How does an antibody grip a surface where charged side chains sit among aromatic rings? This site, on a gamma-glutamylcyclotransferase family protein from unclassified Planctomycetaceae, mixes both across helices and loops. Covering its rings can exclude water favorably, but covering a charge without offering a polar partner is costly.

Target: MTDVESIFVYGSLRTGMPQHSLLAGARFLGETLTLAEFTLFDTGEWPAAITGGKTAITGEVYAVPKDRLVEIDRYERHPSFFRRTQVMLADRRSAWMWIYVAQIQPHWRSLDCGCWQMT

Starting antibody Fv: VH: DVQLVESGGGLVQPGGSRKLSCAASGFTFSDYDMHWVRQAPEMGLEWVAYIENDGDTIYYGDTVKGRFTISRDNPKNTLFLQMTSLRSEDTAMYYCARTFDEEKNLGDAFYYWGQGTSVTVSS VL: NIMLTQSPSSLAVSAGERVTMSCKSTQSLFYYLIGKSLLAWYQQKPGQSPKLLIYWASTRYSGVPDRFTGSGSGTDFTLTINSVQPEDLAVYYCHQSLYFWTFGGGTKLEIK

Predicted structure:
């Protein structure tokens, strides 16, 4: 309770996405954007956000207990595949975001809109 | 020719401590994440602890959290489990285990198991 | 935590018979990053360490006889032994690696 954290999710953990159940019971704090400092790739099955671009990424913010961070870290295979990183959001909130840090594949498409959708 | 050999088990009094070792050979130990798994007499398997190949990420099962410490010495190809505040329910055969995929641990299962070392917590 | 429930807890069959056993998960084991269900099956013969049979729900590990078949997805999984042999006497465990690592309670197979 006293040890809640804000998280920003932009892929399979969002509302309506296949893994959203990992956030069951978490309080939804709204939709927002990151600052425009990322690149968002569509890998064909899931999105990968990396640092070092000019894209603001659209996503959802949730309040979770600190123990839930450990579960999300495991799901995201932190720190080798995605790395949990504190970021500033466009509405001036800070949140944890899982940023892709493994090898980028040549066929991935960048999403200049900053929005990922399942097809 | 992958081998995992556990040692350091034995009889321990409740509240006592014991350090288990797992000697690894036949593979590049520092490339692989490692686990401890235990099995109480006539019981099922229970995952105990995980350590990433470089030691940065560590997870524990709820029943041992705060009492057990997993560690590794990569130059010596050795995995450890330091157990403290031992209870009768910690009585088990302790196995070290490795996945068959050397990377990422994205969904691997345990292919390699040692033969186990037995820990008995009894007064 | 994800719980795995195996059934039956034990069974006895004659050699040559077909056996099925069930593993049910409290949550889907589908892992989006790989497109597989992260469910494995192990065989443990008396006095031995566990041995991997099946991973990703249905993929036989190298050297496992083809009479062992894994099936299912999501939350419901089955191990089938298609003509049981005397050496298949063992306890069979399912295991998930999606969120941490947990094992089912086991199914003991005896040969009459």
């Amino acid at each position: 309770m006293t040890d809640v954290e804000s998280i920003f999710v932009y892929g399979s953990l969002r509302t309506g996405m296949p893994q959203h159940s990992l956030l069951a019971g978490a309080r939804f704090l709204g939709e927002t954007l990151t600052l425009a400092e990322f690149t968002l790739f569509d890998t064909g099955e899931w999105p990968a956000a990396i640092t070092g671009g000019k894209t603001a990424i659209t996503g959802e913010v949730y309040a979770v207990p600190k123990d839930r961070l450990v579960e999300i870290d495991r799901y995201e295979r932190h720190p080798s595949f995605f790395r949990r990183t504190q970021v500033m959001l466009a509405d001036r909130r800070s949140a944890w975001m899982w940023i892709y840090v493994a090898q980028i594949q040549p066929h991935w498409r960048s999403l200049d809109c900053g929005c990922w959708q399942m097809t | 020719d992958v081998q995992l050999v556990e040692s350091g088990g034995g009889l321990v009094q409740p509240g006592g401590s014991r350090k288990l070792s797992c000697a690894a050979s036949g593979f590049t130990f520092s490339d692989y994440d490692m686990h401890w798994v235990r099995q109480a007499p006539e019981m099922g398997l229970e995952w105990v602890a995980y350590i990433e190949n470089d030691g940065d990420t560590i997870y524990y099962g709820d029943t041992v959290k705060g009492r057990f410490t997993i560690s590794r010495d990569n130059p010596k190809n050795t995995l450890f489990l330091q157990m403290t505040s031992l209870r009768s329910e910690d009585t088990a055969m302790y196995y070290c285990a490795r996945t068959f995929d050397e990377e990422k641990n994205l969904g691997d299962a345990f292919y390699y198991w040692g033969q186990g070392t037995s820990v008995t917590v009894s007064s | 935590n994800i719980m795995l429930t195996q059934s039956p807890s034990s069974l006895a069959v004659s050699a040559g018979e077909r056996v099925t056993m069930s593993c049910k998960s409290t949550q889907s084991l589908f892992y989006y990053l790989i497109g597989k269900s992260l469910l494995a099956w192990y065989q443990q013969k008396p006095g031995q360490s566990p041995k991997l049979l099946i991973y990703w729900a249905s993929t036989r590990y190298s050297g496992v006889p083809d009479r062992f078949t894994g099936s299912g997805s999501g939350t419901d999984f089955t191990l089938t032994i298609n003509s049981v042999q005397p050496e298949d006497l063992a306890v069979y465990y399912c295991h998930q690696s999606l969120y941490f690592w947990t094992f089912g309670g086991g199914t003991k197979l005896e040969i009459k």

Antibody residues are marked HC (heavy chain) or LC (light chain), numbered sequentially along each chain; unmarked residues are the target's. Every structure and binding outcome here is computed, and none is measured.

## HC 106 and LC 97

What happens with HC L106M and LC S97D? HC Leu106 packs against Arg77 and Phe81 and makes a backbone hydrogen bond to Arg77, while LC Ser97 makes backbone hydrogen bonds to Arg74 and Arg77.

The mutant is a poorer predicted binder than the start, with no reliable pose. Flexible methionine may fit less snugly than leucine, but the changes cannot be separated.

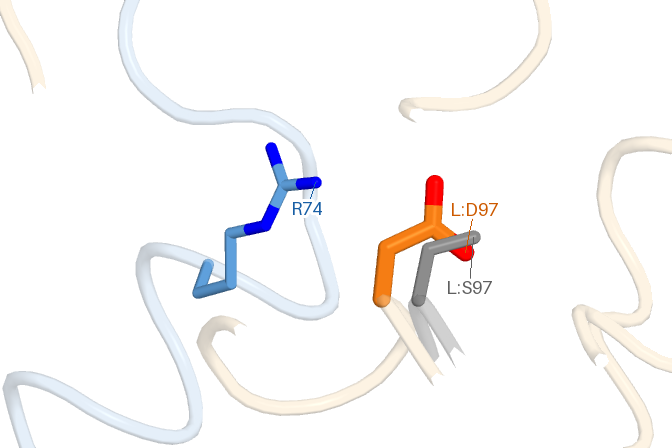
LC S97D beside Arg74, with the old side chain gray, the new one orange and target residues blue. Dashes in these pictures mark polar contacts in a single prediction; the text counts only contacts that most of the models share.

## HC 99, HC 104 and LC 61

Do HC T99V, HC K104G and LC Y61A matter? HC Lys104 grazes Phe81, and the other two make no steady target contact.

Predicted binding is poorer. None of the new residues holds a contact. HC Asp108 gains a salt bridge to Arg74, but HC Asn105 loses its backbone hydrogen bond to Arg77, perhaps because the neighboring glycine loosens CDR-H3.

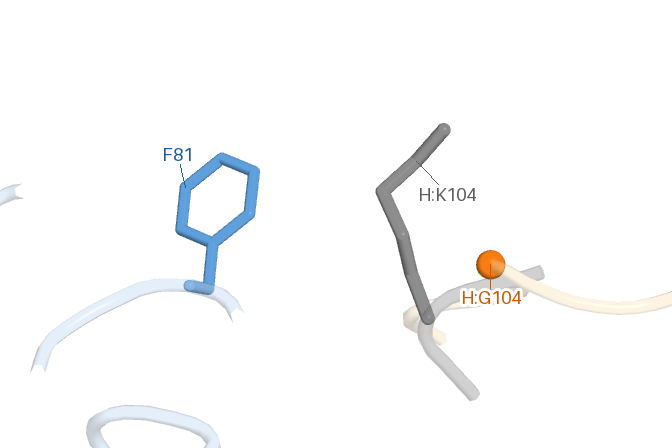
HC K104G near Phe81.

## HC 106, LC 97 and LC 100

How do HC L106N, LC S97K and LC F100L fare? The first two positions contact Arg77, and LC Phe100 lies against Val70, Glu71 and Arg74.

This is a far poorer predicted binder, and its placement is uncertain. Lost hydrophobic surface could be responsible, as could a positive lysine near the target's arginines.

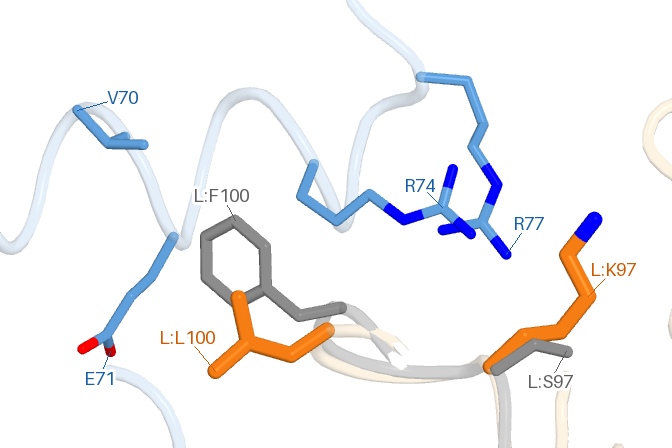
LC F100L and LC S97K laid onto the earlier design's pose, with Val70, Glu71, Arg74 and Arg77.

## LC 97, 98 and 100

What follows from LC S97Q, L98Y and F100L? LC Ser97 and LC Leu98 make backbone hydrogen bonds to Arg77, and LC Phe100 covers the helix around Arg74.

A far poorer predicted binder results, without a dependable pose. Larger side chains may crowd CDR-L3, or leucine may cover the helix less well than a flat ring.

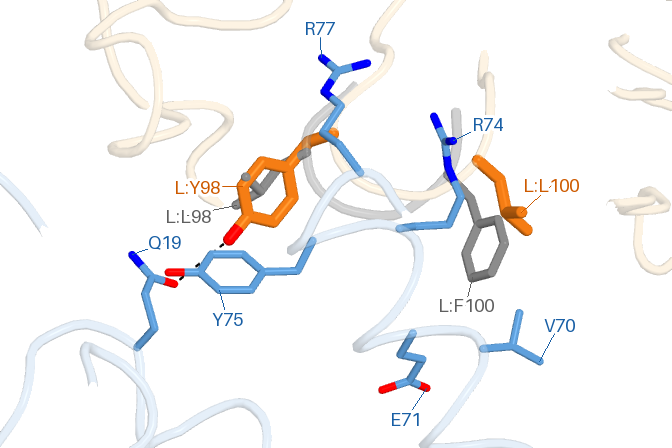
LC L98Y and F100L with Gln19, Val70, Glu71, Arg74, Tyr75 and Arg77.

## LC 32 and 33

What about LC Y32N and L33V? Both original residues rest on Trp46, and LC Leu33 also reaches Phe81 and Phe82.

The mutant is a far poorer predicted binder and has no trustworthy pose. Shortening both side chains together plausibly leaves this aromatic patch uncovered.

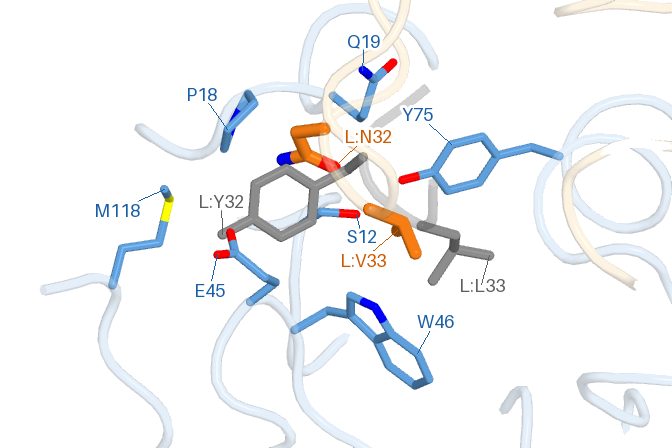
LC Y32N and L33V laid onto the earlier design's pose, with target residues including Gln19, Glu45, Trp46 and Tyr75.

## LC 30

What does LC F30S do alone? LC Phe30 makes a backbone hydrogen bond to Gln19.

It gives a poorer predicted binder. The serine has no steady target contact, and HC Leu106 loses its backbone hydrogen bond to Arg77. The ring may help shape CDR-L1, with effects across the interface.

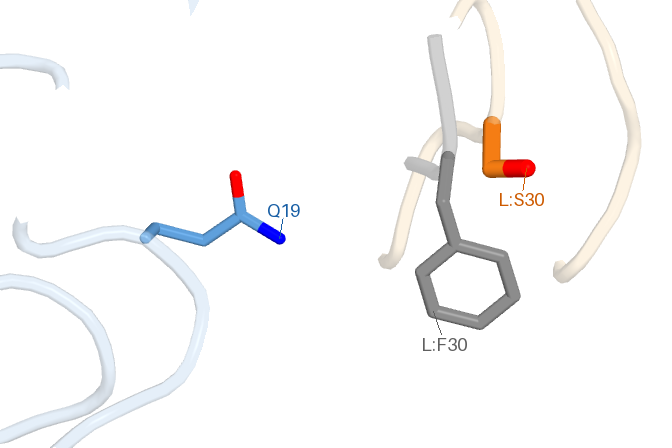
LC F30S near Gln19.

## HC 104, HC 105 and LC 31

Where do HC K104G, HC N105G and LC Y31F lead? HC Lys104 brushes Phe81, and HC Asn105 makes a backbone hydrogen bond to Arg77. LC Tyr31 packs against Tyr75 and Arg77 and hydrogen-bonds to the Tyr75 backbone.

Predicted binding is poorer, and the pose is unresolved. Phenylalanine lacks tyrosine's hydrogen-bonding hydroxyl, and adjacent glycines may slacken CDR-H3; either could contribute.

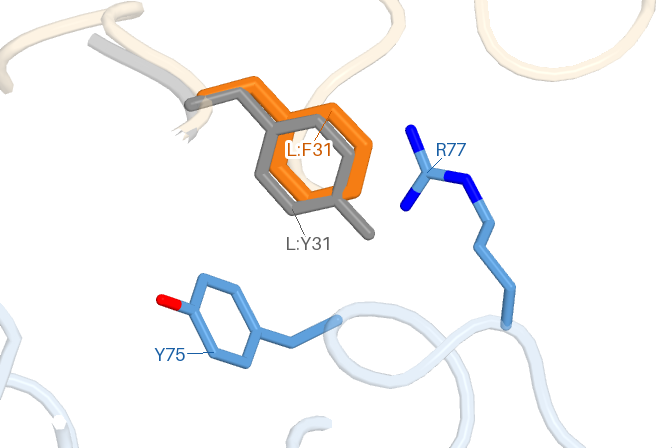
LC Y31F with Tyr75 and Arg77.

## LC 97 and 99

How does LC S97D fare alongside LC Y99L? LC Ser97 makes backbone bonds to Arg74 and Arg77, while LC Tyr99 hydrogen-bonds to Gln19 and packs against Leu22 and Tyr75.

The pair makes a far better predicted binder and becomes the running best. LC Asp97 keeps the backbone bonds, and LC Leu99 keeps the packing without the Gln19 bond. Aspartate may complement the arginines' charge, and leucine may fit more easily. Neither earns sole credit, especially since LC S97D also appeared in a poorer mutant.

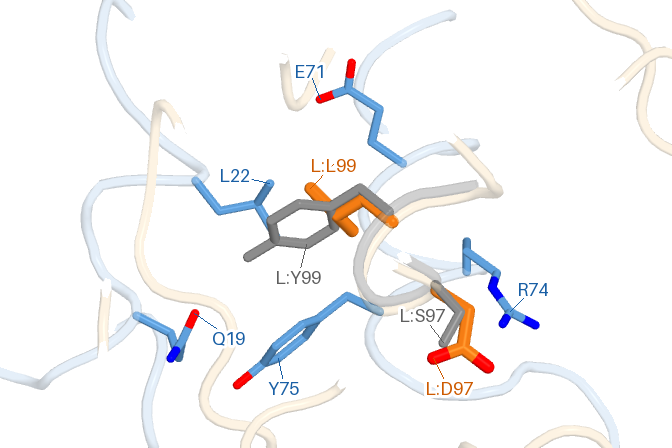
LC Y99L and S97D with Gln19, Leu22, Glu71, Arg74 and Tyr75.

## HC 57, HC 103 and LC 32

What comes of HC T57V, HC E103Y and LC Y32V? HC Thr57 skims Pro79, and HC Glu103 has no steady contact. In the running best, LC Tyr32 packs against Trp46, Tyr75 and Phe82 and hydrogen-bonds to Glu76.

This better predicted binder is carried forward with all three changes. HC Val57 packs against Pro79, HC Tyr103 holds no contact, and LC Val32 only grazes its surroundings. LC Leu98 loses packing with Tyr75, and LC Leu99 with Leu22. A nonpolar partner may suit the proline, but the contacts do not fully explain the gain.

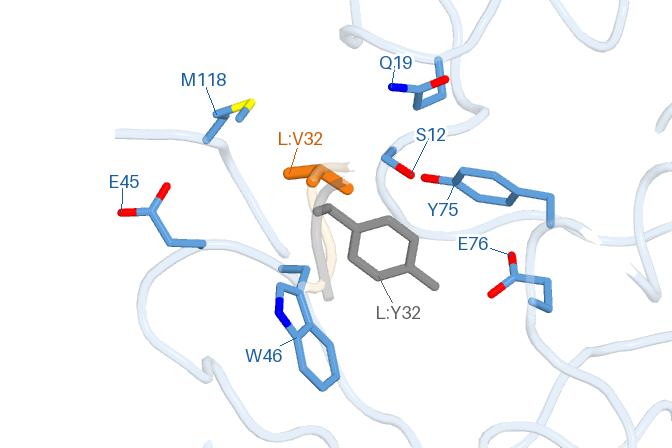
LC Y32V with target residues including Glu45, Trp46, Tyr75 and Glu76.

## LC 98 and 100

What is the effect of LC L98T and F100D? LC Leu98 makes a backbone bond to Arg77, and LC Phe100 covers Val70, Glu71 and Arg74.

The mutant is a far poorer predicted binder than the running best, with no settled pose. Aspartate probably sacrifices ring packing while bringing negative charge near Glu71, though threonine may also hurt.

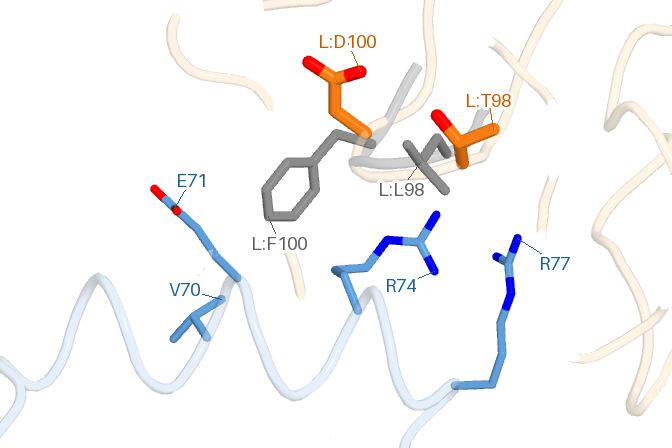
LC F100D and L98T with Val70, Glu71, Arg74 and Arg77.

## HC 59, LC 98 and LC 100

How does the site take HC Y59W, LC L98N and LC F100W? HC Tyr59 and LC Phe100 both lie against Val70 and Arg74, and LC Leu98 bonds to Arg77.

Predicted binding is far poorer, and no reliable pose emerges. The tryptophans may crowd the same stretch of helix, or asparagine may unsettle CDR-L3.

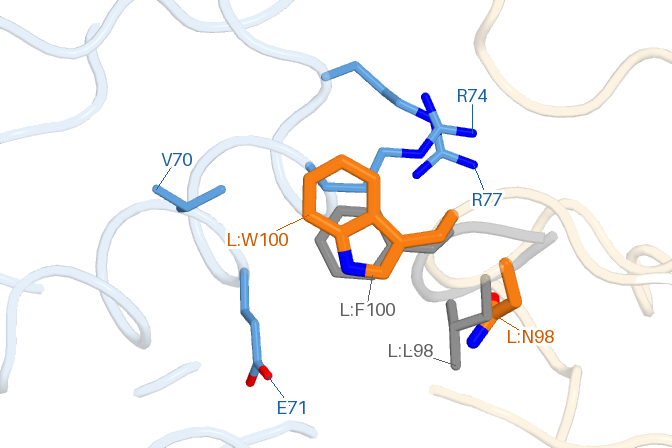
LC F100W and L98N with Val70, Glu71, Arg74 and Arg77.

## HC 57, LC 97 and LC 98

What do HC V57I, LC D97G and LC L98V bring? HC Val57 rests on Pro79. LC Asp97 and LC Leu98 make backbone bonds to Arg77, the former also to Arg74.

They yield a poorer predicted binder. Yet those contacts persist, LC Val98 packs against Tyr75, LC Tyr31 gains a hydrogen bond to Arg77, and LC Leu99 regains Leu22. The contacts do not explain the decline; lost negative charge or added flexibility might.

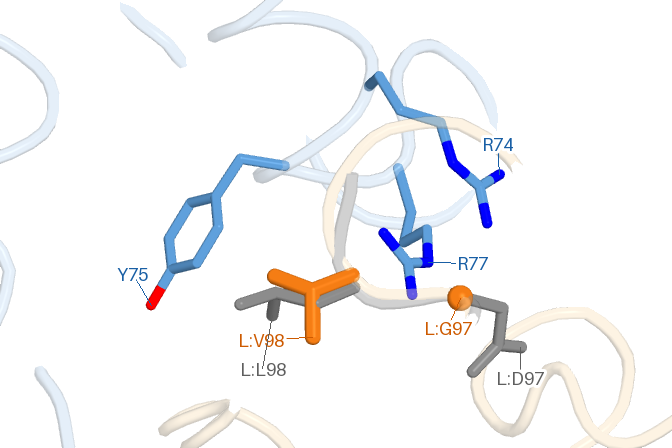
LC L98V and D97G with Arg74, Tyr75 and Arg77.

## HC 106, LC 31 and LC 38

What happens with HC L106V, LC Y31N and LC L38W? HC Leu106 and LC Tyr31 both pack against Arg77, which LC Leu38 only brushes.

The result is a far poorer predicted binder of uncertain placement. The smaller residues may leave Arg77 unsupported, while tryptophan may intrude on it.

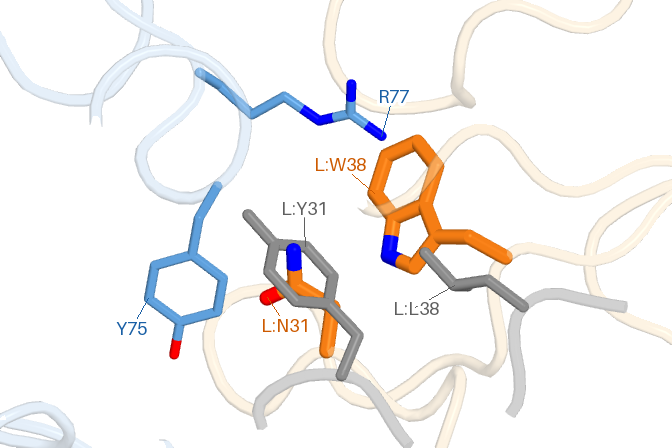
LC Y31N and L38W with Tyr75 and Arg77.

## LC 33

What does LC L33Y do alone? LC Leu33 packs against Trp46, Phe81 and Phe82, with a backbone hydrogen bond to Trp46.

The mutant is a better predicted binder and becomes the running best. LC Tyr33 keeps that packing, extends it to Tyr75 and Glu76, and hydrogen-bonds to Glu76. LC Leu98 regains Tyr75, although the backbone bonds to Trp46 and from LC Phe30 to Gln19 disappear. Tyrosine likely suits a patch of rings with a carboxylate alongside, recovering contacts that LC Tyr32 once made.

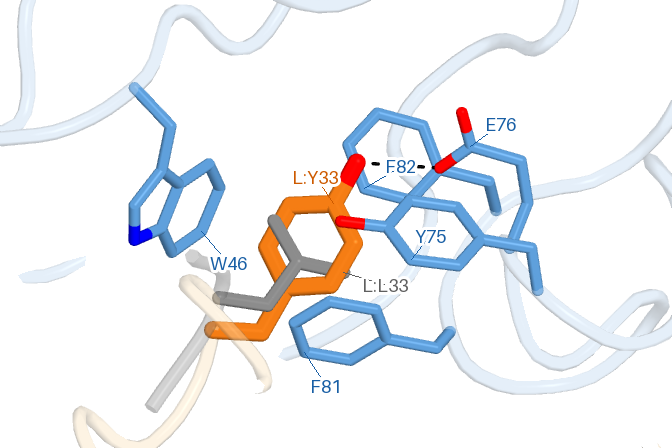
LC L33Y with Trp46, Tyr75, Glu76, Phe81 and Phe82.

## What this target wants

The overall best carries HC T57V and E103Y with LC Y32V, L33Y, S97D and Y99L. It is a far better predicted binder than the start, with a confidently modelled interface.

Final design: VH: DVQLVESGGGLVQPGGSRKLSCAASGFTFSDYDMHWVRQAPEMGLEWVAYIENDGDVIYYGDTVKGRFTISRDNPKNTLFLQMTSLRSEDTAMYYCARTFDEYKNLGDAFYYWGQGTSVTVSS VL: NIMLTQSPSSLAVSAGERVTMSCKSTQSLFYVYIGKSLLAWYQQKPGQSPKLLIYWASTRYSGVPDRFTGSGSGTDFTLTINSVQPEDLAVYYCHQDLLFWTFGGGTKLEIK

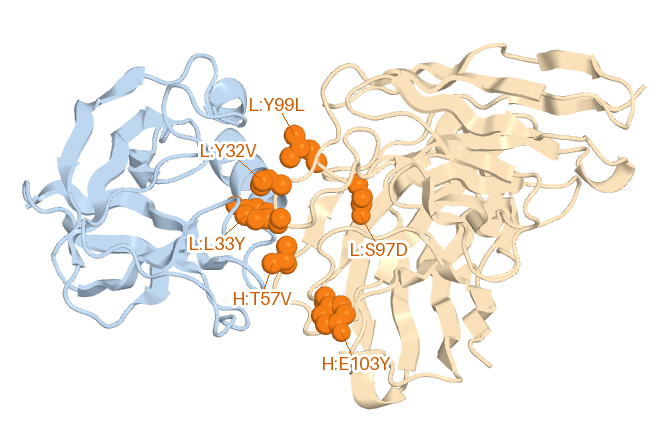
The whole final complex, target pale blue and binder pale orange, with side chains that differ from the start as orange spheres.

The predictions favor surrounding Arg74 and Arg77 with backbone hydrogen bonds from HC Asn105, HC Leu106, LC Asp97 and LC Leu98. Packing supports these: HC Leu106 and LC Tyr31 against Arg77, and HC Tyr59, LC Phe100 and LC Trp101 against Arg74.

The clearest single gain is tyrosine at LC 33, offering a ring to the aromatic patch and a hydroxyl to Glu76. Phenylalanine is also preferred to serine at LC 30. With less certainty, because they arrive in combinations, the predictions favor acidic aspartate at LC 97, leucine at LC 99 against Leu22 and Tyr75, and nonpolar valine at HC 57 against Pro79.

They argue against glycines in CDR-H3, shrinking LC 32 and 33 together, and replacing HC Leu106, LC Tyr31, LC Leu98 or LC Phe100, though all of these were tested only alongside other changes.